# Side-chain replacements in a minibinder against a YopX family protein

The target is a YopX family protein from Carnobacterium maltaromaticum.

Target sequence: MREIEFRAFVKETRKMKKVVSVDFILKKIEIWLGIQMKILEFDEVELMQFTGIKGYTREGSEEQGVYQGDSITIFQESLPAGYYLEEYITGIVDLDETGTAFIIKNAKIESLNENIPRNDGDMEISLNVPSDEDLKEVFLHHFDLTPDDVTINGNIHDNPELLEEAK

Starting binder sequence: SVDQLIKLVEAIAKKNNVDPKDVEEIKRIIESFRGVKTEEDFKRAYELVDEAIEILKRNGVPLYRLPVFFAAFQKLMLKLRHQ

A model of the two together, with the target as the first chain:
Amino acid sequence: MREIEFRAFVKETRKMKKVVSVDFILKKIEIWLGIQMKILEFDEVELMQFTGIKGYTREGSEEQGVYQGDSITIFQESLPAGYYLEEYITGIVDLDETGTAFIIKNAKIESLNENIPRNDGDMEISLNVPSDEDLKEVFLHHFDLTPDDVTINGNIHDNPELLEEAK
Amino acid sequence: SVDQLIKLVEAIAKKNNVDPKDVEEIKRIIESFRGVKTEEDFKRAYELVDEAIEILKRNGVPLYRLPVFFAAFQKLMLKLRHQ
């Protein structure tokens, strides 16, 4: 069962904060500042939804939730036609154009193929870049991910340079 | 595995024409990961991977490719922690 959780970017302070509660009647958001709680109006923050997927940040050794605005790299391995394939898919997590599903937006896909060794014993490994159309919306629910398959690189608010990489 | 991470670096280096001396330095860093066992070893490994990433950056490796290298390293570290 996916937990309903949010993260808030506070516009005034430009800080990412954990959301403690959302009051939809009073239109208030309660955030944790580390030593106390604070109540904010909806228009004072950018809310980001938890995707239901977990991974690991570089700063921590424990699982962390993946939220809208996170940059992630997911790892997949397979044996298409009996050949070993590793795939790494990197991009920014967001909702799709309709707002109904979580995607990796403008994804970059890198792959390593293990081919039959050549006569000299070398293995040929290559990196592939799929078409721009394939990269537009890569749906997270398409994958069967464990947290060990997901690296959280940062997010667009704490690491704005990641938006440039996504172009 | 360490060997798979080396293969990944070799592929990146070939595609981006990384200086052979820098490729050998990165490989030495990756070889040091074979013995990672203690928390101190893990801490040092994370410091060393940052050095490898800086080497790739100065060789002009595109920024979108650097997370791939780190993700491969992170998967190795998680495998070692869980064994």

All structures and all effects on binding described here are computed predictions, not measurements.

## 1. Positions 7 and 64

The first design changes K to E at position 7 and Y to F at position 64, and computed binding goes down. In binder helix 1, K7 forms a salt bridge with target E114, whereas E7 puts a like charge beside it. In helix 4, F64 lies against target K108 just as Y64 does. Charge repulsion is the likelier cause, and the starting design remains the incumbent.

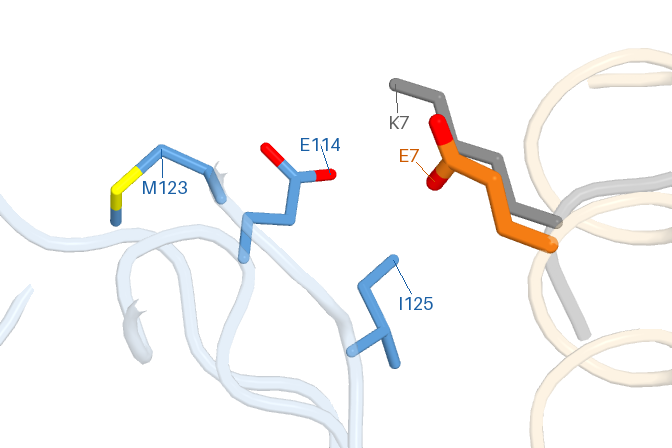
K to E at position 7 near target E114, M123 and I125, with the old side chain gray, the new one orange and target residues blue. Only one of the repeated predictions is pictured each time, with dashes for its possible hydrogen bonds; the text follows the consensus of the predictions, so the two can differ.

## 2. Positions 68 and 75

Replacing V with N at position 68 and K with N at position 75 gives a far poorer predicted binder. In the incumbent's helix 4, V68 rests on target Y88 and E110, while K75 lies against target F75 and pairs with target D149. The variant cannot be placed reliably, so its contacts are unknown. Losing either the nonpolar surface or the long, charged side chain could be responsible.

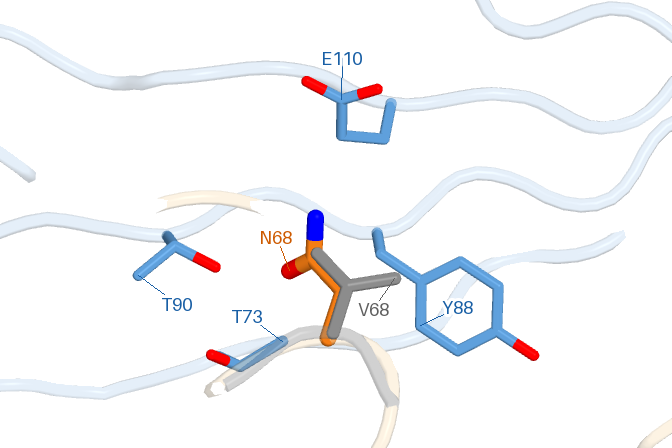
V to N at position 68, laid onto the incumbent's pose, with target T73, Y88, T90 and E110.

## 3. Positions 46 and 78

The combination of Y to W at position 46 and L to I at position 78 is strongly disfavored by the calculation. Either aromatic residue in helix 3 only grazes target R58, and I78 in helix 4 keeps the leucine's contacts with target Y56 and D148. Binder P67 and Q74 even gain contacts, so the interface does not explain the loss.

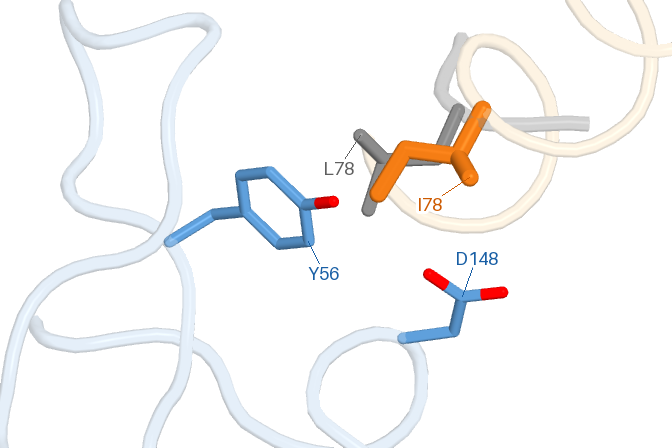
L to I at position 78, with target Y56 and D148.

## 4. Positions 50 and 78

With D to K at position 50 and L to I at position 78, computed binding is essentially unchanged, and the incumbent stays. Helix 3 loses the salt bridge from D50 to target R58, and K50 finds no lasting partner. I78 again meets target Y56 and D148. Both replacements appear tolerable, which casts suspicion on W46 in design 3, although compensation here cannot be excluded.

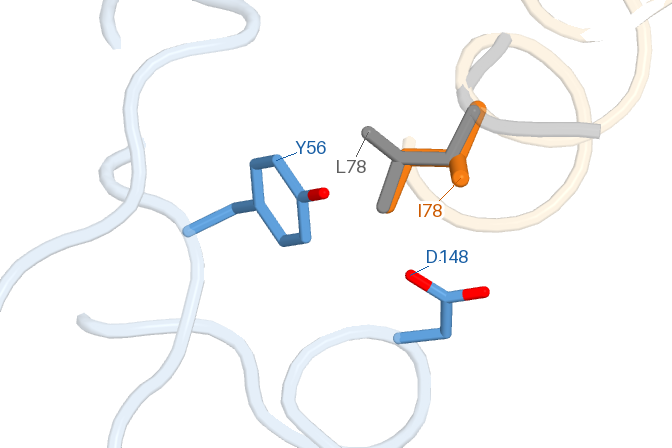
L to I at position 78, shown beside target Y56 and D148.

## 5. Positions 4 and 72

Computed binding goes down sharply with Q to Y at position 4 and A to S at position 72. Q4 in helix 1 hardly reaches the target, whereas Y4 lies against target Y84 and E114 and hydrogen bonds to the latter. S72 keeps the alanine's contact with target Y88. A hydroxyl may suit that aromatic surface poorly, but the contacts reveal no clear cause.

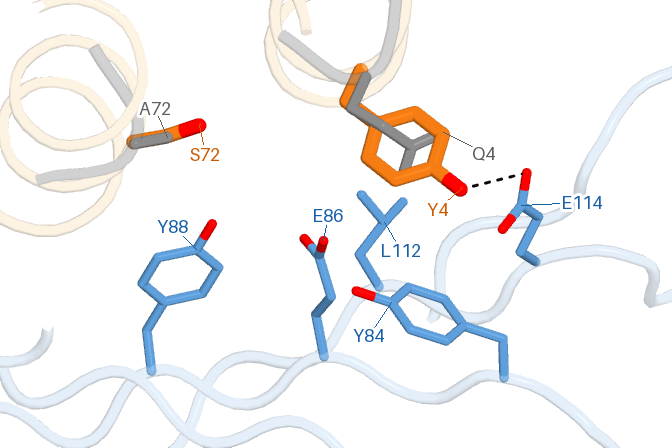
Q to Y at position 4 and A to S at position 72, with target Y84, E86, Y88, L112 and E114.

## 6. Positions 4 and 82

Changing Q to R at position 4 and H to R at position 82 yields a better predicted binder. Unlike the glutamine, R4 forms salt bridges with target E86 and E114 and lies along target Y84 and L112. At the end of helix 4, the hydrogen bond from H82 to target D148 gives way to a salt bridge, and R82 also hydrogen bonds to target Y56.

Arginine's reach and positive charge plausibly suit both acidic sites, though the contributions cannot be separated. This design becomes the incumbent.

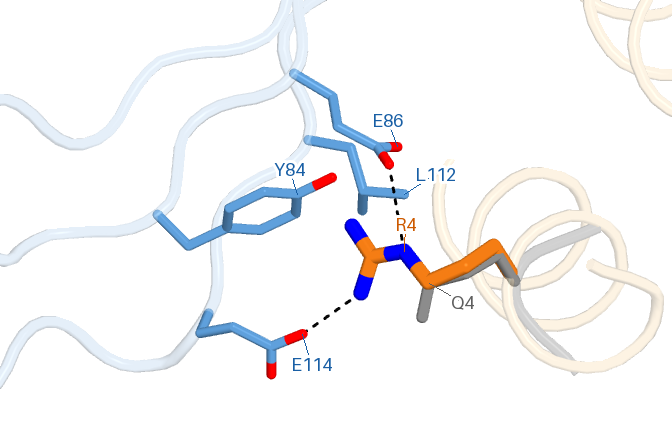
Q to R at position 4, with target Y84, E86, L112 and E114.

## 7. Positions 70 and 71

The calculation strongly disfavors F to D at position 70 together with A to T at position 71. In helix 4, D70 gains a salt bridge to target R58 but loses the phenylalanine's contact with target T151. T71 stays against target T73, Y88 and T151, adding a hydrogen bond to the last. The new polar interactions may not repay the loss of a ring or the crowding of an alanine site.

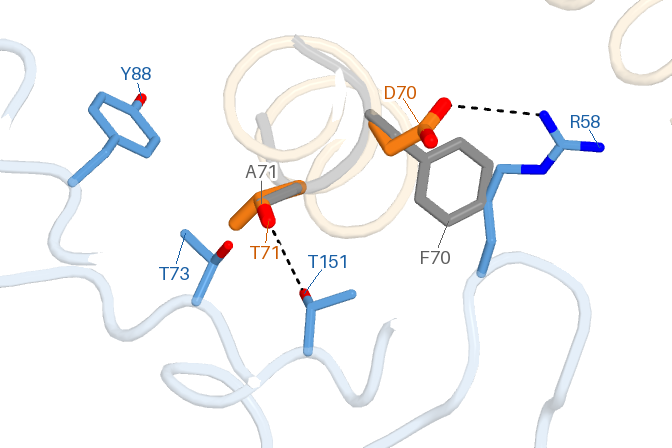
F to D at position 70 and A to T at position 71, with target R58, T73, Y88 and T151.

## 8. Positions 74 and 78

Q to N at position 74 and L to Q at position 78 leave computed binding about level. The shorter N74 loses the hydrogen bond to the backbone of target T57, and Q78 retains target Y56 but not D148. Binder L8 and R81 pick up contacts with target L112 and S61, respectively, which may compensate. Neither original residue seems indispensable, but the incumbent is retained.

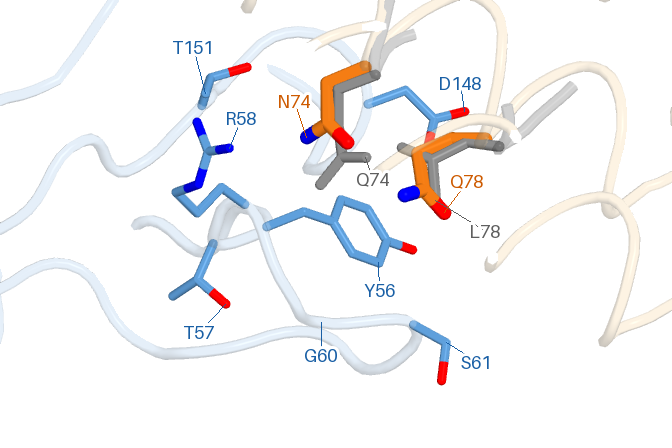
Q to N at position 74 and L to Q at position 78, with target Y56, T57, R58, G60, S61, D148 and T151.

## 9. Positions 4 and 65

A design with R to M at position 4 and R to F at position 65 is a poorer predicted binder. M4 still touches target Y84 but cannot pair with target E86 or E114. In helix 4, F65 exchanges a salt bridge to target E110 for packing against E110 and L127. The loss may reflect weaker charge complementarity, but it cannot be assigned to either position.

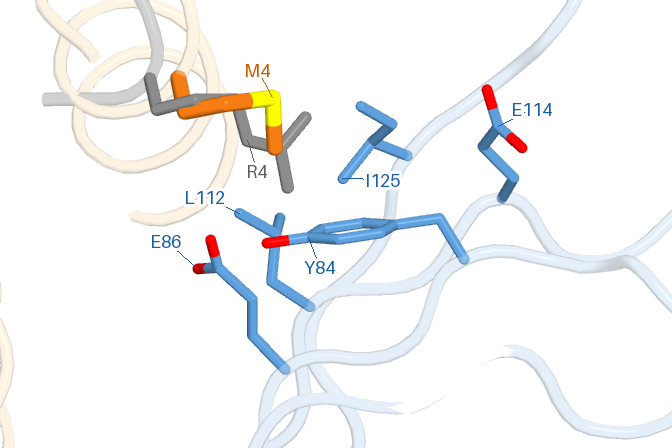
R to M at position 4, with target Y84, E86, L112, E114 and I125.

## 10. Positions 8 and 78

L to W at position 8 and L to P at position 78 send computed binding far down. In helix 1, L8 contacts target Y88, whereas W8 contacts target L112. P78 makes no stable contact, the binder shifts, and its hydrogen bonds to target T57 and Y56 disappear. Proline probably distorts helix 4, although the bulky tryptophan could also displace the binder.

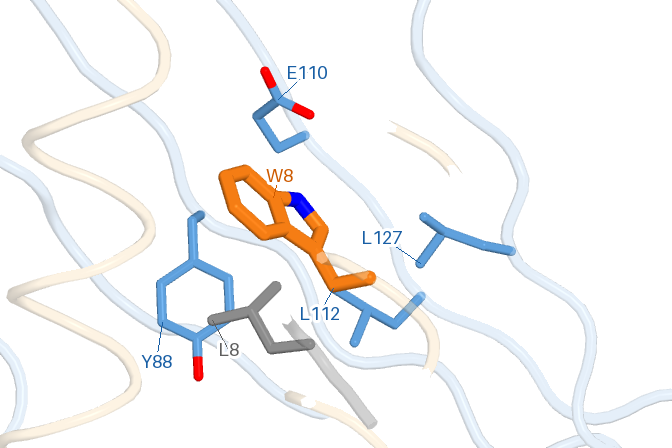
L to W at position 8, with target Y88, E110, L112 and L127.

## 11. Positions 75 and 78

Replacing K with V at position 75 and L with W at position 78 is heavily disfavored by the calculation. V75 keeps contact with target F75 but loses the salt bridge to target D149. W78 touches target Y56 and D148 as leucine does, while binder R82 loses its hydrogen bond to Y56. As in design 2, the missing lysine is a plausible cause, though tryptophan may add crowding.

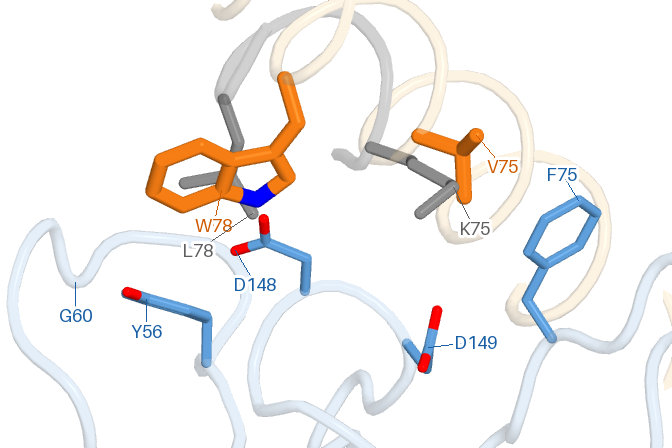
K to V at position 75 and L to W at position 78, with target Y56, G60, F75, D148 and D149.

## 12. Positions 72 and 82

Computed binding goes down with A to I at position 72 and R to D at position 82. I72 remains against target Y88. D82 has no consistent partner, forfeiting the arginine's bonds to target Y56 and D148. An acid is a poor match for D148 and offers the more evident explanation, but the larger residue at position 72 may also contribute.

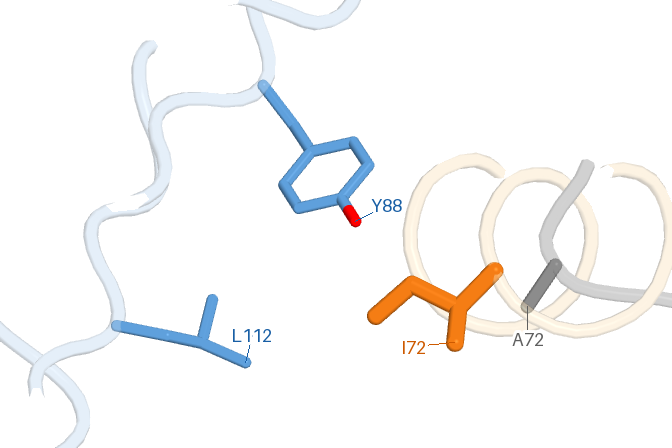
A to I at position 72, with target Y88 and L112.

## 13. Positions 65 and 70

The calculation favors R to L at position 65 combined with F to L at position 70. L65 lies against target E110 without the arginine's salt bridge, and L70 keeps target R58 but loses T151. Binder Q74 gains contact with R58, while binder D50 loses its salt bridge to that residue. These contacts do not account for the gain, but they suggest that position 65 needs no charge. Both replacements enter the incumbent.

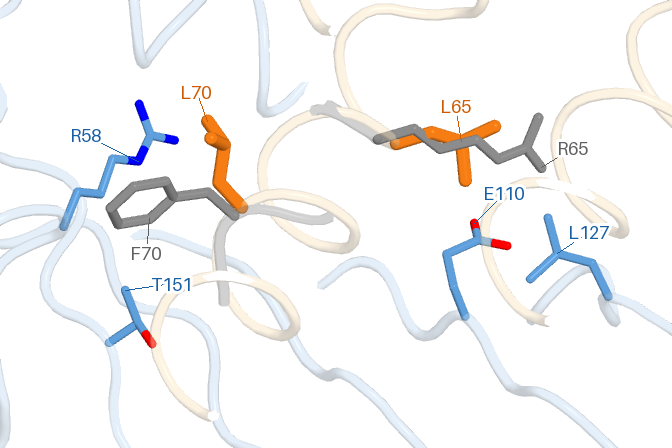
R to L at position 65 and F to L at position 70, with target R58, E110, L127 and T151.

## 14. Positions 63 and 81

L to K at position 63 and R to E at position 81 produce a much poorer predicted binder. Near the start of helix 4, K63 makes fuller contact with target E165 than L63 does, but forms no salt bridge. At the other end, E81 largely loses the arginine's contact with target S61. These modest changes hardly explain the drop, although added negative charge may be unwelcome near an acidic target.

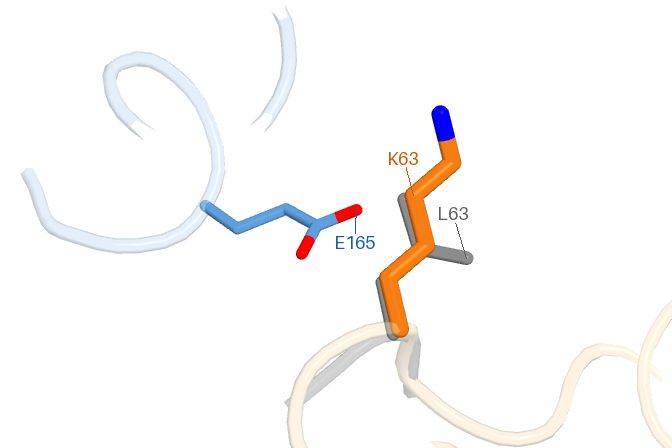
L to K at position 63, with target E165.

## 15. Positions 68 and 74

With V to T at position 68 and Q to L at position 74, computed binding goes down markedly. T68 keeps target Y88 and E110 as neighbors but brings a hydroxyl into that contact. L74 lies against target R58 and T151, giving up hydrogen bonds to the backbone of target T57 and G60. Because design 8 tolerates losing the T57 bond, and design 2 also makes position 68 polar, T68 is a reasonable but unproven suspect.

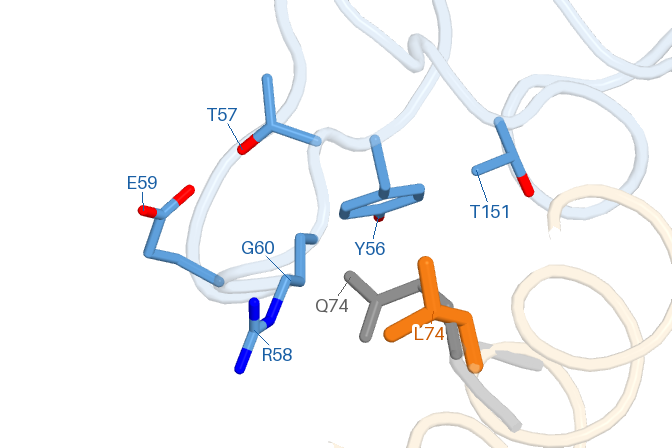
Q to L at position 74, with target Y56, T57, R58, E59, G60 and T151.

## 16. Positions 67 and 70

Computed binding goes up with P to N at position 67 and L to F at position 70. P67 touches target T90, whereas N67 meets target N153. The restored F70 spans target R58 and T151 again, and binder K15 gains a salt bridge to target E110. The ring may fill its site better, and removing proline may relax helix 4, but neither effect is isolated. This design becomes the incumbent.

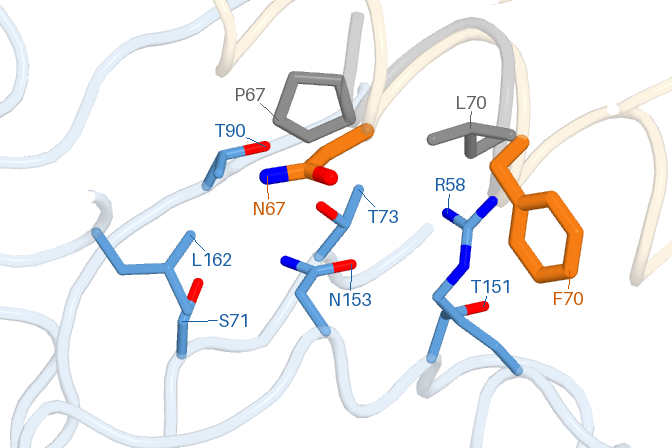
P to N at position 67 and L to F at position 70, with target R58, S71, T73, T90, T151, N153 and L162.

## The final design and the target's preferences

Design 16 is the best overall, a far better predicted binder than the start, with a confidently modelled interface. It carries Q to R at position 4, R to L at position 65, P to N at position 67 and H to R at position 82.

Final binder sequence: SVDRLIKLVEAIAKKNNVDPKDVEEIKRIIESFRGVKTEEDFKRAYELVDEAIEILKRNGVPLYLLNVFFAAFQKLMLKLRRQ

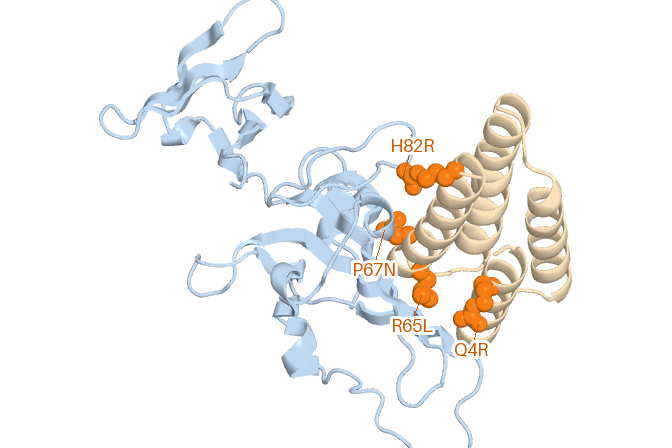
The whole final complex, with the target pale blue, the binder pale orange and side chains that differ from the start as orange spheres.

The predictions favor a binder that lays helix 4 across the target's strands and neighboring loops, supported by helix 1. Since replacements come in pairs, the preferences at individual positions are inferences.

At the center, the favored side chains are nonpolar: V68 against target Y88 and E110, the small A71 and A72 against target Y88, and F70 across target R58 and T151. Leucine also serves at position 70. Toward the start of helix 4, the best design has L65 beside target E110 and N67 beside target N153.

Around this center, the predictions favor long, positive side chains facing the target's acids: R4 with E86 and E114, K7 with E114, K75 with D149, and R82 with D148. Binder positions 50, 74 and 78 appear more forgiving, with position 78 accepting isoleucine or glutamine.

The calculations argue against acids at binder positions 7, 70, 81 and 82, polar residues at positions 68, 71 and 72, and loss of K75. Proline at position 78 and tryptophan at positions 8, 46 or 78 occur only in strongly disfavored designs. An added hydrogen bond or salt bridge does not by itself ensure a better predicted binder.